User: How does an antibody grip a surface where arginine-rich loops lie beside a strand patch of leucines and phenylalanine, with acidic residues at its edges? It has to accommodate charge, exposed backbone and nonpolar side chains all at once. The target is an FHA domain-containing protein from a Verrucomicrobiota bacterium.

Target sequence: MAAMSSPGGGQNTGSVDFGSKSDLRPSAPKNARLELVVEGKAFICRDGTIIGLESDLAPEVFKQVPGLEVRHALLGIEQGDWFILTPRNVARPLRLDGVTLPRGERRPLDKVRHHVEFDALRLGLRLSPR

Starting antibody Fv: VH: QVQLVQSGAEVKKPGSSVKVSCKASGYIFKKHIMHWVRQAPGQGLEWIGYIAPEDGYTEYNQNFKDKATITADESTNTAYMELSSLRSEDTAFYFCARLKDPLDYWGQGTTVTVSS VL: DIQLTQSPSSLSASVGDRVTMSCKSSQSNLWLQKFGNVLAWYQQKPGKAPKLLIYWASKLYSGVPSRFSGSGSGTDFTLTISSLQPEDIATYYCHQYLFGNTFGGGTKLEIK

Folding the sequences together gives this model.
């Protein structure tokens, strides 16, 4: 069972990964290529990619998602490591690998695959060597 | 059609409290953040805080953390802002506004007057 | 925290004039550089609630007259009225909300 820490950078101790078997995915390579997988189609992400109503990627899918925000989540790379960032004013954050993303914080995309959920919307994030 | 209807004007004495309501219609209340904004007479707009009604998450301007309490009631599609320990400086117009990248609909405003 | 400074604080112009006003952000962080400039402009007439004019720095909100436009990026933003009309008497506010919640101090527009 993976230990869960409080979103928002909790002041608390106790985040311990109890050897969870649920996270056996390989680590993401440095300077990975990131792909957003939408309805089985893969789209190459760039530093600054938006998940939301104004996404350049798969706009026909995102524009039909009720309650999706214009900039619902943001994908970027910093020092060779990809992250997902939830803006502070998001009404209903996305879930990443079954965990609700904290507002105003970036979370590392440190595995080769991640699963993103919002209501009925399902997205994949794939990281591979360049 | 989206509408935000706020409760009526309030006249209060220093030291008391007031609770302003904002009833929403025309959209799915729990799916959008509701902001509260203050405007003192003759002054600019000042952000107070917001609530995300689905999970009850709130965020406040640091200047209002000990002054304002924002809540929501999903069963009535109503957001509330309570101001405590009122002082004359709290005399202002108070607006609710829905966030849909950006604040696209505003309530009509509620005047709170604090005088002895 | 990001602060927004609007200038001028008040402005007087004649009907038909081109009017510009400024909104400056106190700083930009790495995320603002990557993810665009989420800035809105509002018009507020005396005794009324604000109304949205421009979002995303430059996109015109539905129903807003085309004489209004927004521009800018990074830390510097401008609202322009290409031909001032009598009904444009108002105070104008900029607002950023992506990584915080900040209003500018406002620009009060009067007609000579």
């Amino acid at each position: 069972m993976a230990a869960m820490s409080s979103p928002g950078g909790g002041q608390n101790t106790g985040s311990v990964d109890f050897g969870s078997k649920s996270d056996l995915r390989p680590s993401a390579p440095k300077n990975a290529r990131l792909e957003l997988v939408v309805e089985g189609k893969a789209f190459i992400c760039r530093d600054g990619t938006i998940i939301g109503l104004e996404s350049d990627l798969a706009p026909e899918v995102f524009k039909q998602v009720p309650g999706l925000e214009v900039r619902h989540a943001l994908l970027g790379i910093e020092q060779g490591d990809w992250f997902i960032l939830t803006p502070r004013n998001v009404a209903r954050p996305l879930r990443l690998d079954g965990v609700t993303l904290p507002r105003g914080e970036r979370r590392p995309l440190d595995k080769v695959r991640h699963h993103v959920e919002f209501d009925a919307l399902r997205l994949g994030l794939r990281l591979s060597p360049r | 059609q989206v509408q935000l209807v706020q409760s009526g004007a309030e006249v209060k004495k220093p030291g008391s409290s007031v609770k302003v309501s904002c009833k929403a219609s025309g959209y799915i209340f729990k799916k959008h953040i509701m902001h509260w904004v203050r405007q003192a007479p003759g002054q600019g707009l000042e952000w107070i805080g917001y609530i995300a009604p689905e999970d009850g998450y709130t965020e406040y301007n640091q200047n209002f953390k000990d002054k304002a309490t924002i809540t929501a009631d999903e069963s009535t599609n109503t957001a509330y802002m309570e101001l405590s320990s009122l002082r004359s400086e709290d005399t202002a117009f108070y607006f609710c506004a829905r966030l849909k990248d950006p604040l696209d609909y505003w309530g009509q405003g509620t005047t709170v007057t604090v005088s002895s | 925290d990001i602060q927004l400074t609007q200038s001028p604080s008040s402005l007087s112009a004649s009907v038909g004039d081109r009017v510009t006003m400024s909104c400056k952000s106190s700083q930009s962080n790495l995320w603002l550089q990557k993810f665009g400039n989420v800035l809105a402009w509002y018009q507020q007439k005396p005794g009324k609630a604000p109304k949205l004019l421009i979002y995303w720095a430059s996109k015109l909100y539905s129903g807003v007259p085309s004489r209004f436009s927004g521009s800018g990026s990074g830390t510097d933003f401008t609202l322009t009225i290409s031909s001032l009309q009598p009904e444009d008497i108002a105070t104008y506010y900029c607002h950023q909300y992506l990584f915080g919640n900040t209003f500018g101090g406002g620009t009060k527009l009067e007609i000579k």

Expert: The starting design divides the work. Its heavy chain meets the target loop from Arg88 to Arg92, along with Arg103, while its light chain covers the patch around target Leu74, Phe83 and Leu85 and also reaches that loop. All structures and binding effects here are predicted by computation; none is measured at the bench. Antibody residues are marked heavy or light, and numbering runs sequentially along each chain.

User: What does leucine in place of light Phe35 do in the first round?

Expert: It is predicted to be helpful, and this design becomes the current lead. In CDR-L1, phenylalanine rests against target Gly48, Leu74, Leu75 and Phe83, with a backbone hydrogen bond to Arg71. Leucine instead touches target Ile50, Arg71 and Leu74, while light Leu30 gains contact with target Phe83, Leu85 and Arg106. The smaller side chain may let the loop settle more comfortably.

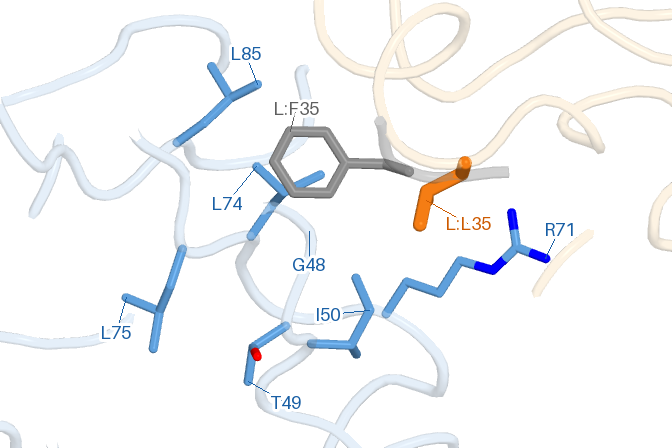
Leucine (orange) in place of light Phe35 (gray), with target residues including Ile50, Arg71 and Leu74 in blue. The close-ups each come from a single predicted structure, whose polar contacts are dashed; the text counts only contacts that most of the models share.

User: And glutamine in place of heavy Tyr57?

Expert: That mutation is predicted to be very harmful, so tyrosine stays. Its ring in CDR-H2 lies against target Arg103, whereas glutamine offers that arginine a hydrogen bond. The pose shifts, heavy Ile33 loses contact with target Asn89 and Val90, and heavy Tyr50 loses its bond to the backbone of target Arg88. A broad ring probably supports the flat end of arginine better than a flexible amide does.

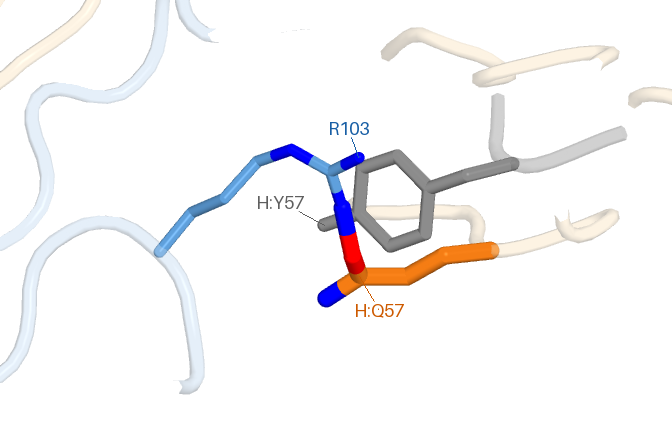
Glutamine in place of heavy Tyr57, beside target Arg103.

User: What about tyrosine in place of heavy Leu99, tyrosine in place of light Val38 and glutamine in place of light Gly100, all together?

Expert: The combination is predicted to be helpful, and all three enter the current lead. In CDR-L1, valine only grazes target Arg71, but tyrosine reaches Arg71, Leu74 and Pro87. The new heavy tyrosine in CDR-H3 sits against target Asn89, as leucine does. In CDR-L3, glutamine trades glycine's backbone hydrogen bond to target Asn89 for a faint contact with Arg88. Better filling by light Tyr38 is a plausible reason, though no single mutation can take the credit.

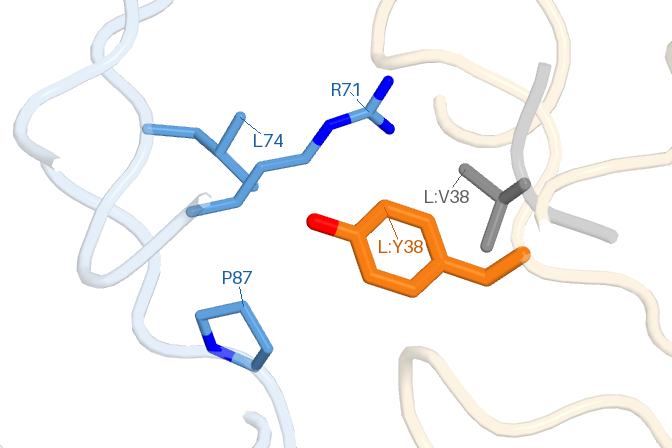
Tyrosine in place of light Val38, with target Arg71, Leu74 and Pro87.

User: How does phenylalanine in place of light Trp31 fare?

Expert: It is predicted to be harmless but no improvement, and the current lead keeps tryptophan. This CDR-L1 residue touches target Glu78 and Phe83 as tryptophan, and Phe83 and Leu85 as phenylalanine. Either aromatic ring seems able to cover this part of the strands.

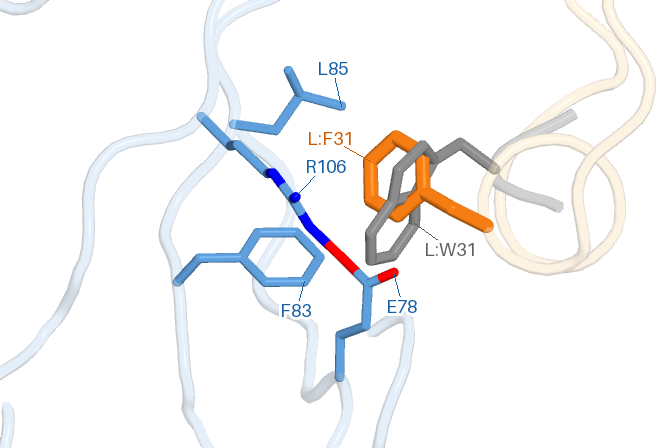
Phenylalanine in place of light Trp31, near target Glu78, Phe83, Leu85 and Arg106.

User: What happens with tyrosine in place of light Lys34?

Expert: Little changes: the mutation is predicted to be harmless and is not carried forward. Lysine in CDR-L1 forms a salt bridge with target Asp47, while tyrosine lies against Asp47 and Gly48. The added surface contact may offset the lost charge pair, or that pair may contribute little.

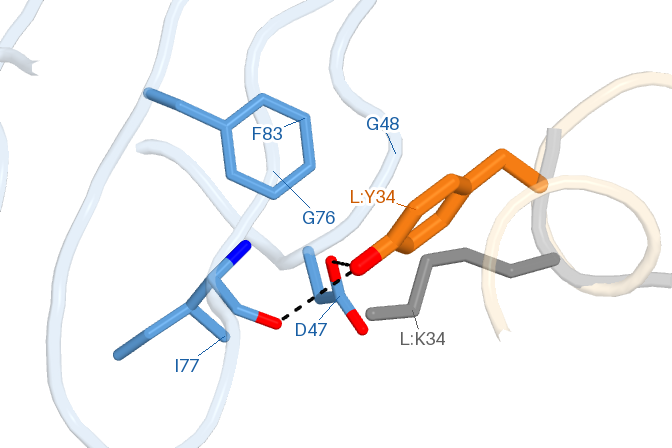
Tyrosine in place of light Lys34, with target residues including Asp47 and Gly48.

User: And histidine in place of heavy Ile33?

Expert: Histidine is predicted to be severely harmful, so isoleucine remains. Both contact target Asn89 and Ala91 from CDR-H1, and histidine adds a hydrogen bond to the backbone of Val90. However, target Asn89 loses its hydrogen bond with heavy His35 and its contact with heavy Tyr50. The polar ring probably disturbs the fit around that asparagine, at a cost the new bond cannot repay.

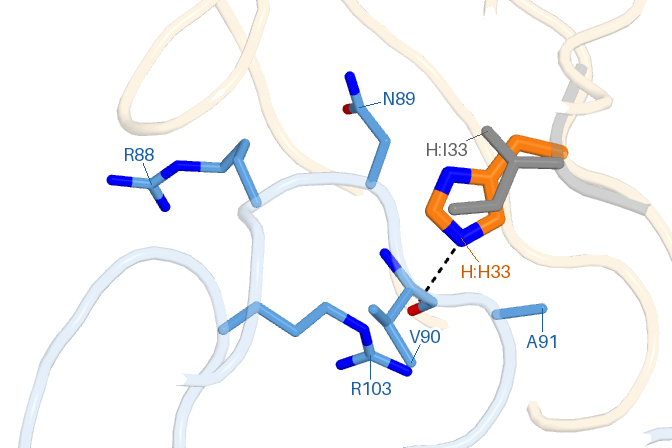
Histidine in place of heavy Ile33, beside target Arg88, Asn89, Val90 and Ala91.

User: What does glutamine in place of light Lys34 give?

Expert: An essentially level result: it is predicted to be harmless, and lysine is retained. A hydrogen bond to target Asp47 replaces the salt bridge. Together with the tyrosine round, this suggests that a positive charge is optional here.

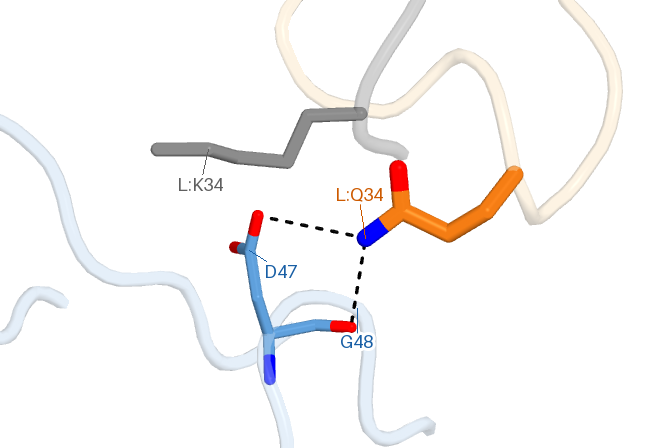
Glutamine in place of light Lys34 near target Asp47 and Gly48, with the earlier binder overlaid on the new pose.

User: How about asparagine in place of heavy Tyr50?

Expert: This is predicted to be very harmful and is dropped. From CDR-H2, tyrosine both presses against target Asn89 and hydrogen bonds to the backbone of Arg88. Asparagine makes only a hydrogen bond to target Asn89. It appears too short to supply the reach and the flat surface that tyrosine combines.

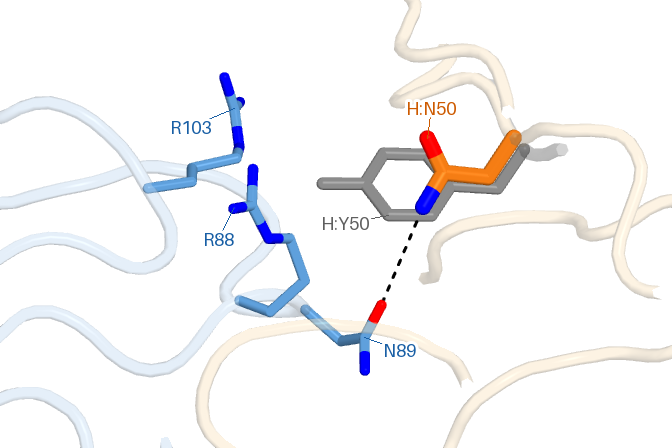
Asparagine in place of heavy Tyr50, with target Arg88, Asn89 and Arg103.

User: What follows from proline in place of light Asn101?

Expert: Proline is predicted to be strongly harmful, leaving the current lead unchanged. The CDR-L3 asparagine hydrogen bonds to target Asn89, whereas proline has no lasting target contact. Heavy His35 and Tyr50 also lose their hold on target Asn89. Proline cannot donate a hydrogen bond and restricts the backbone, so it may upset a pocket that both chains form.

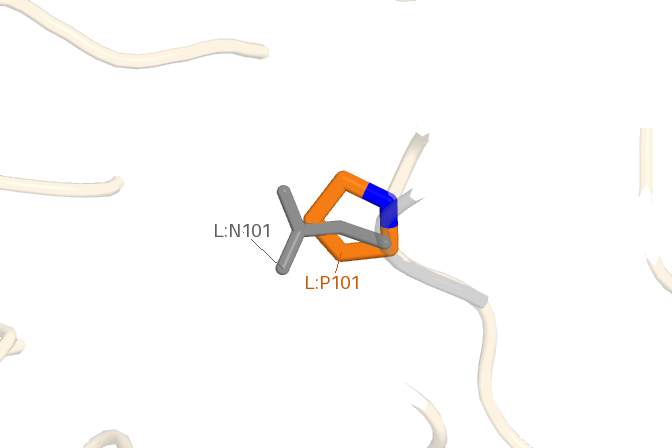
Proline in place of light Asn101, with the earlier binder overlaid on the new pose and no target residue near enough to draw.

User: Suppose a round combines valine in place of heavy Ile33, threonine in place of heavy Tyr50 and tryptophan in place of light Tyr97?

Expert: Together they are predicted to be harmful, and none is kept. Valine retains contact with target Ala91 but loses Asn89. Threonine gives up tyrosine's contacts with target Arg88 and Asn89. In CDR-L3, tryptophan leans on target Asn89 without the earlier backbone hydrogen bond. A looser fit around this loop is a likely cause, but the three effects cannot be separated.

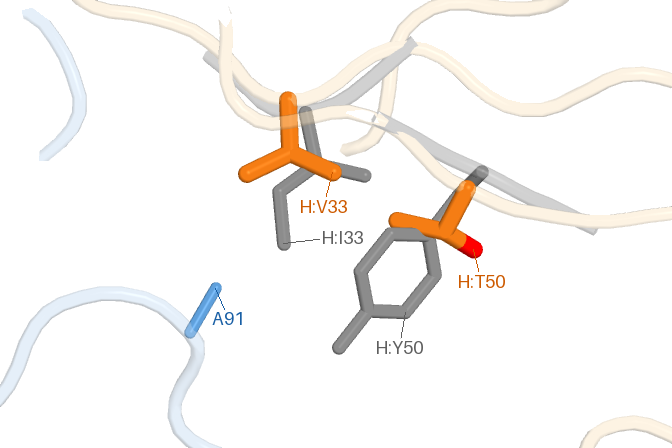
Valine in place of heavy Ile33 and threonine in place of heavy Tyr50, with target Ala91 and the earlier binder overlaid on the new pose.

User: And aspartate in place of light Leu98?

Expert: It is predicted to be highly harmful, so leucine stays. This CDR-L3 leucine nestles against target Leu85 and Pro87, and its backbone hydrogen bonds to that of Arg88. Aspartate merely brushes target Arg88 and forms no salt bridge. A carboxylate is costly to strip of water, which probably makes it a poor match for these nonpolar neighbours.

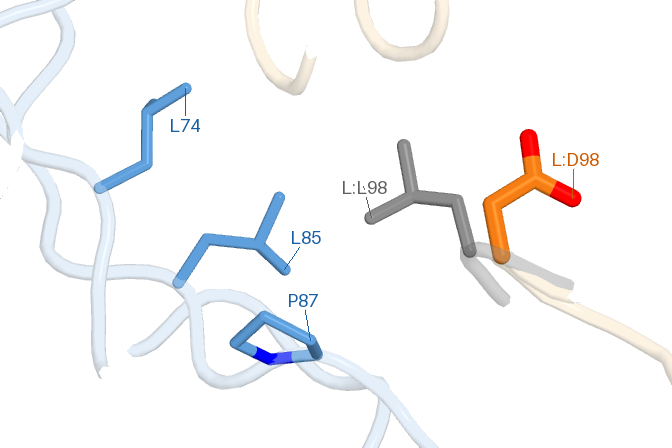
Aspartate in place of light Leu98, with target Leu74, Leu85 and Pro87.

User: What about methionine in place of light Phe99?

Expert: Methionine is predicted to be helpful and joins the current lead. It preserves this CDR-L3 position's contact with target Leu85 and backbone hydrogen bond to Arg88, and also reaches Gly104 and Glu105. A flexible chain may follow the surface better than a rigid ring. Gains elsewhere could contribute too, as light Asn29 now hydrogen bonds to target Glu78, and light Trp31 to the backbone of target Ile77.

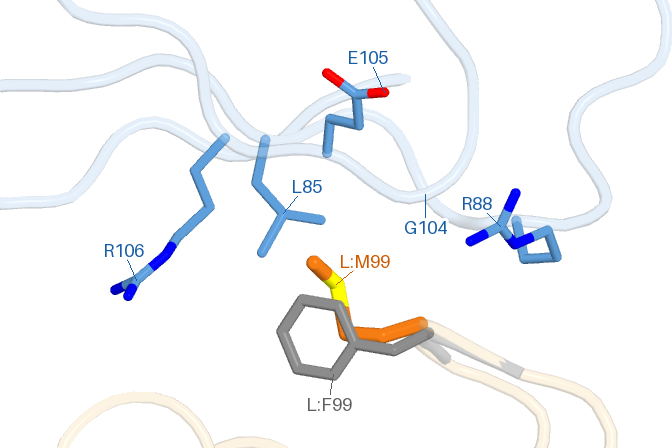
Methionine in place of light Phe99, with target residues including Leu85, Arg88, Gly104 and Glu105.

User: How does the design fare with glutamate in place of heavy Asp55, leucine in place of light Asn29 and aspartate in place of light Asn37?

Expert: The set is predicted to be very harmful and is discarded. Glutamate in CDR-H2 keeps the salt bridge to target Arg103. In CDR-L1, leucine loses the hydrogen bond to target Glu78, and aspartate loses a marginal contact with Arg71. The pose also moves, and the bond between heavy His35 and target Asn89 disappears. This round alone cannot assign the blame.

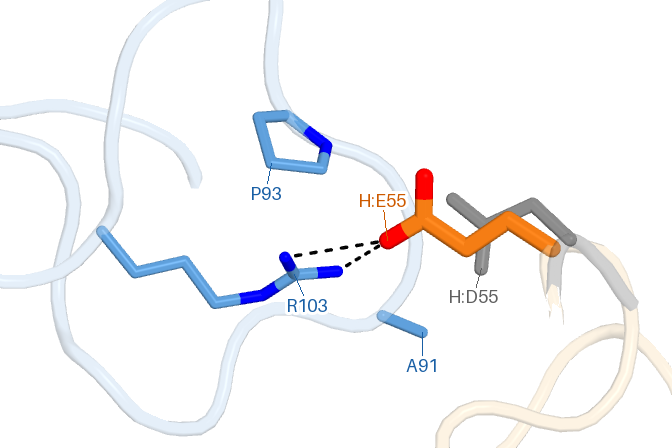
Glutamate in place of heavy Asp55, with target Ala91, Pro93 and Arg103.

User: And glutamate in place of heavy Asp55 by itself?

Expert: Alone, it is predicted to be harmless, with no clear gain, so aspartate remains. The salt bridge to target Arg103 persists, and the longer side chain also touches Arg92. The previous round's harm therefore probably comes from one or both light mutations, or from the combination.

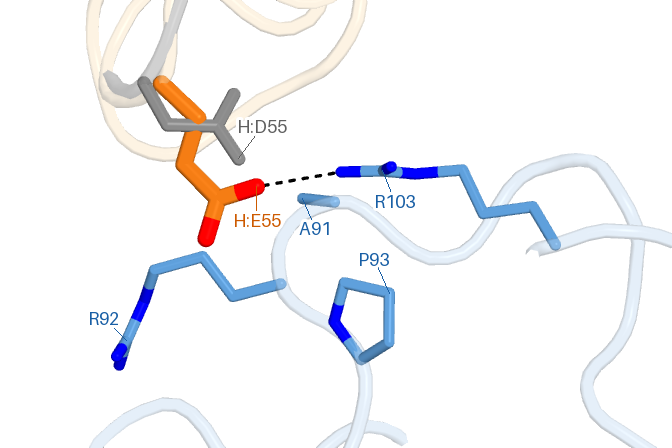
Glutamate in place of heavy Asp55, with target Ala91, Arg92, Pro93 and Arg103.

User: Which design comes out best overall?

Expert: The current lead, which is predicted to be far better than the start. It carries tyrosine in place of heavy Leu99, leucine in place of light Phe35, tyrosine in place of light Val38, methionine in place of light Phe99 and glutamine in place of light Gly100. Its interface is modelled with confidence.

Final sequence: VH: QVQLVQSGAEVKKPGSSVKVSCKASGYIFKKHIMHWVRQAPGQGLEWIGYIAPEDGYTEYNQNFKDKATITADESTNTAYMELSSLRSEDTAFYFCARYKDPLDYWGQGTTVTVSS VL: DIQLTQSPSSLSASVGDRVTMSCKSSQSNLWLQKLGNYLAWYQQKPGKAPKLLIYWASKLYSGVPSRFSGSGSGTDFTLTISSLQPEDIATYYCHQYLMQNTFGGGTKLEIK

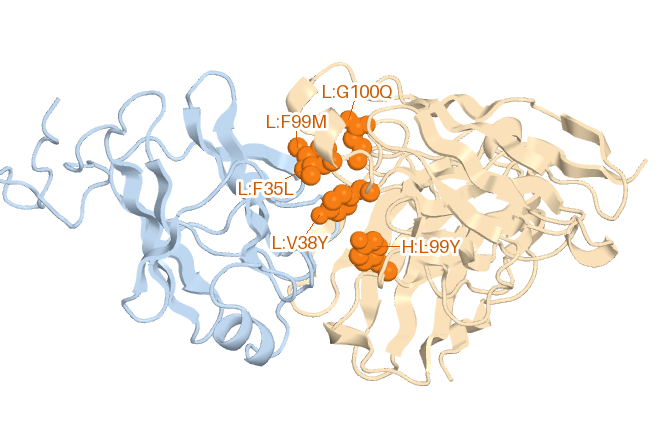
The final complex, with the target pale blue, the binder pale orange and side chains that differ from the start as orange spheres.

User: So what does this target want from a binder?

Expert: The predictions favor a close fit around target Arg88 and Asn89. That means nonpolar heavy Ile33, the ring and hydroxyl of heavy Tyr50, and hydrogen bonds from heavy His35, light Asn101 and the CDR-L3 backbone. Acidic heavy Glu54, Asp55 and Glu59 pair with target Arg92, Arg103 and Arg88 respectively, and aromatic heavy Tyr57 is favored beside target Arg103.

Around the nonpolar patch, they favor light Leu35, Leu98 and Met99, with light Tyr38 supported only as part of a combination. There is latitude for either tested aromatic at light 31, a neutral residue at light 34 and either acid at heavy 55. They argue against shrinking heavy Tyr50 or Tyr57 to an amide, and against histidine at heavy 33, aspartate at light 98 or proline at light 101. In these models, a new hydrogen bond does not make up for disturbing the fit around target Asn89.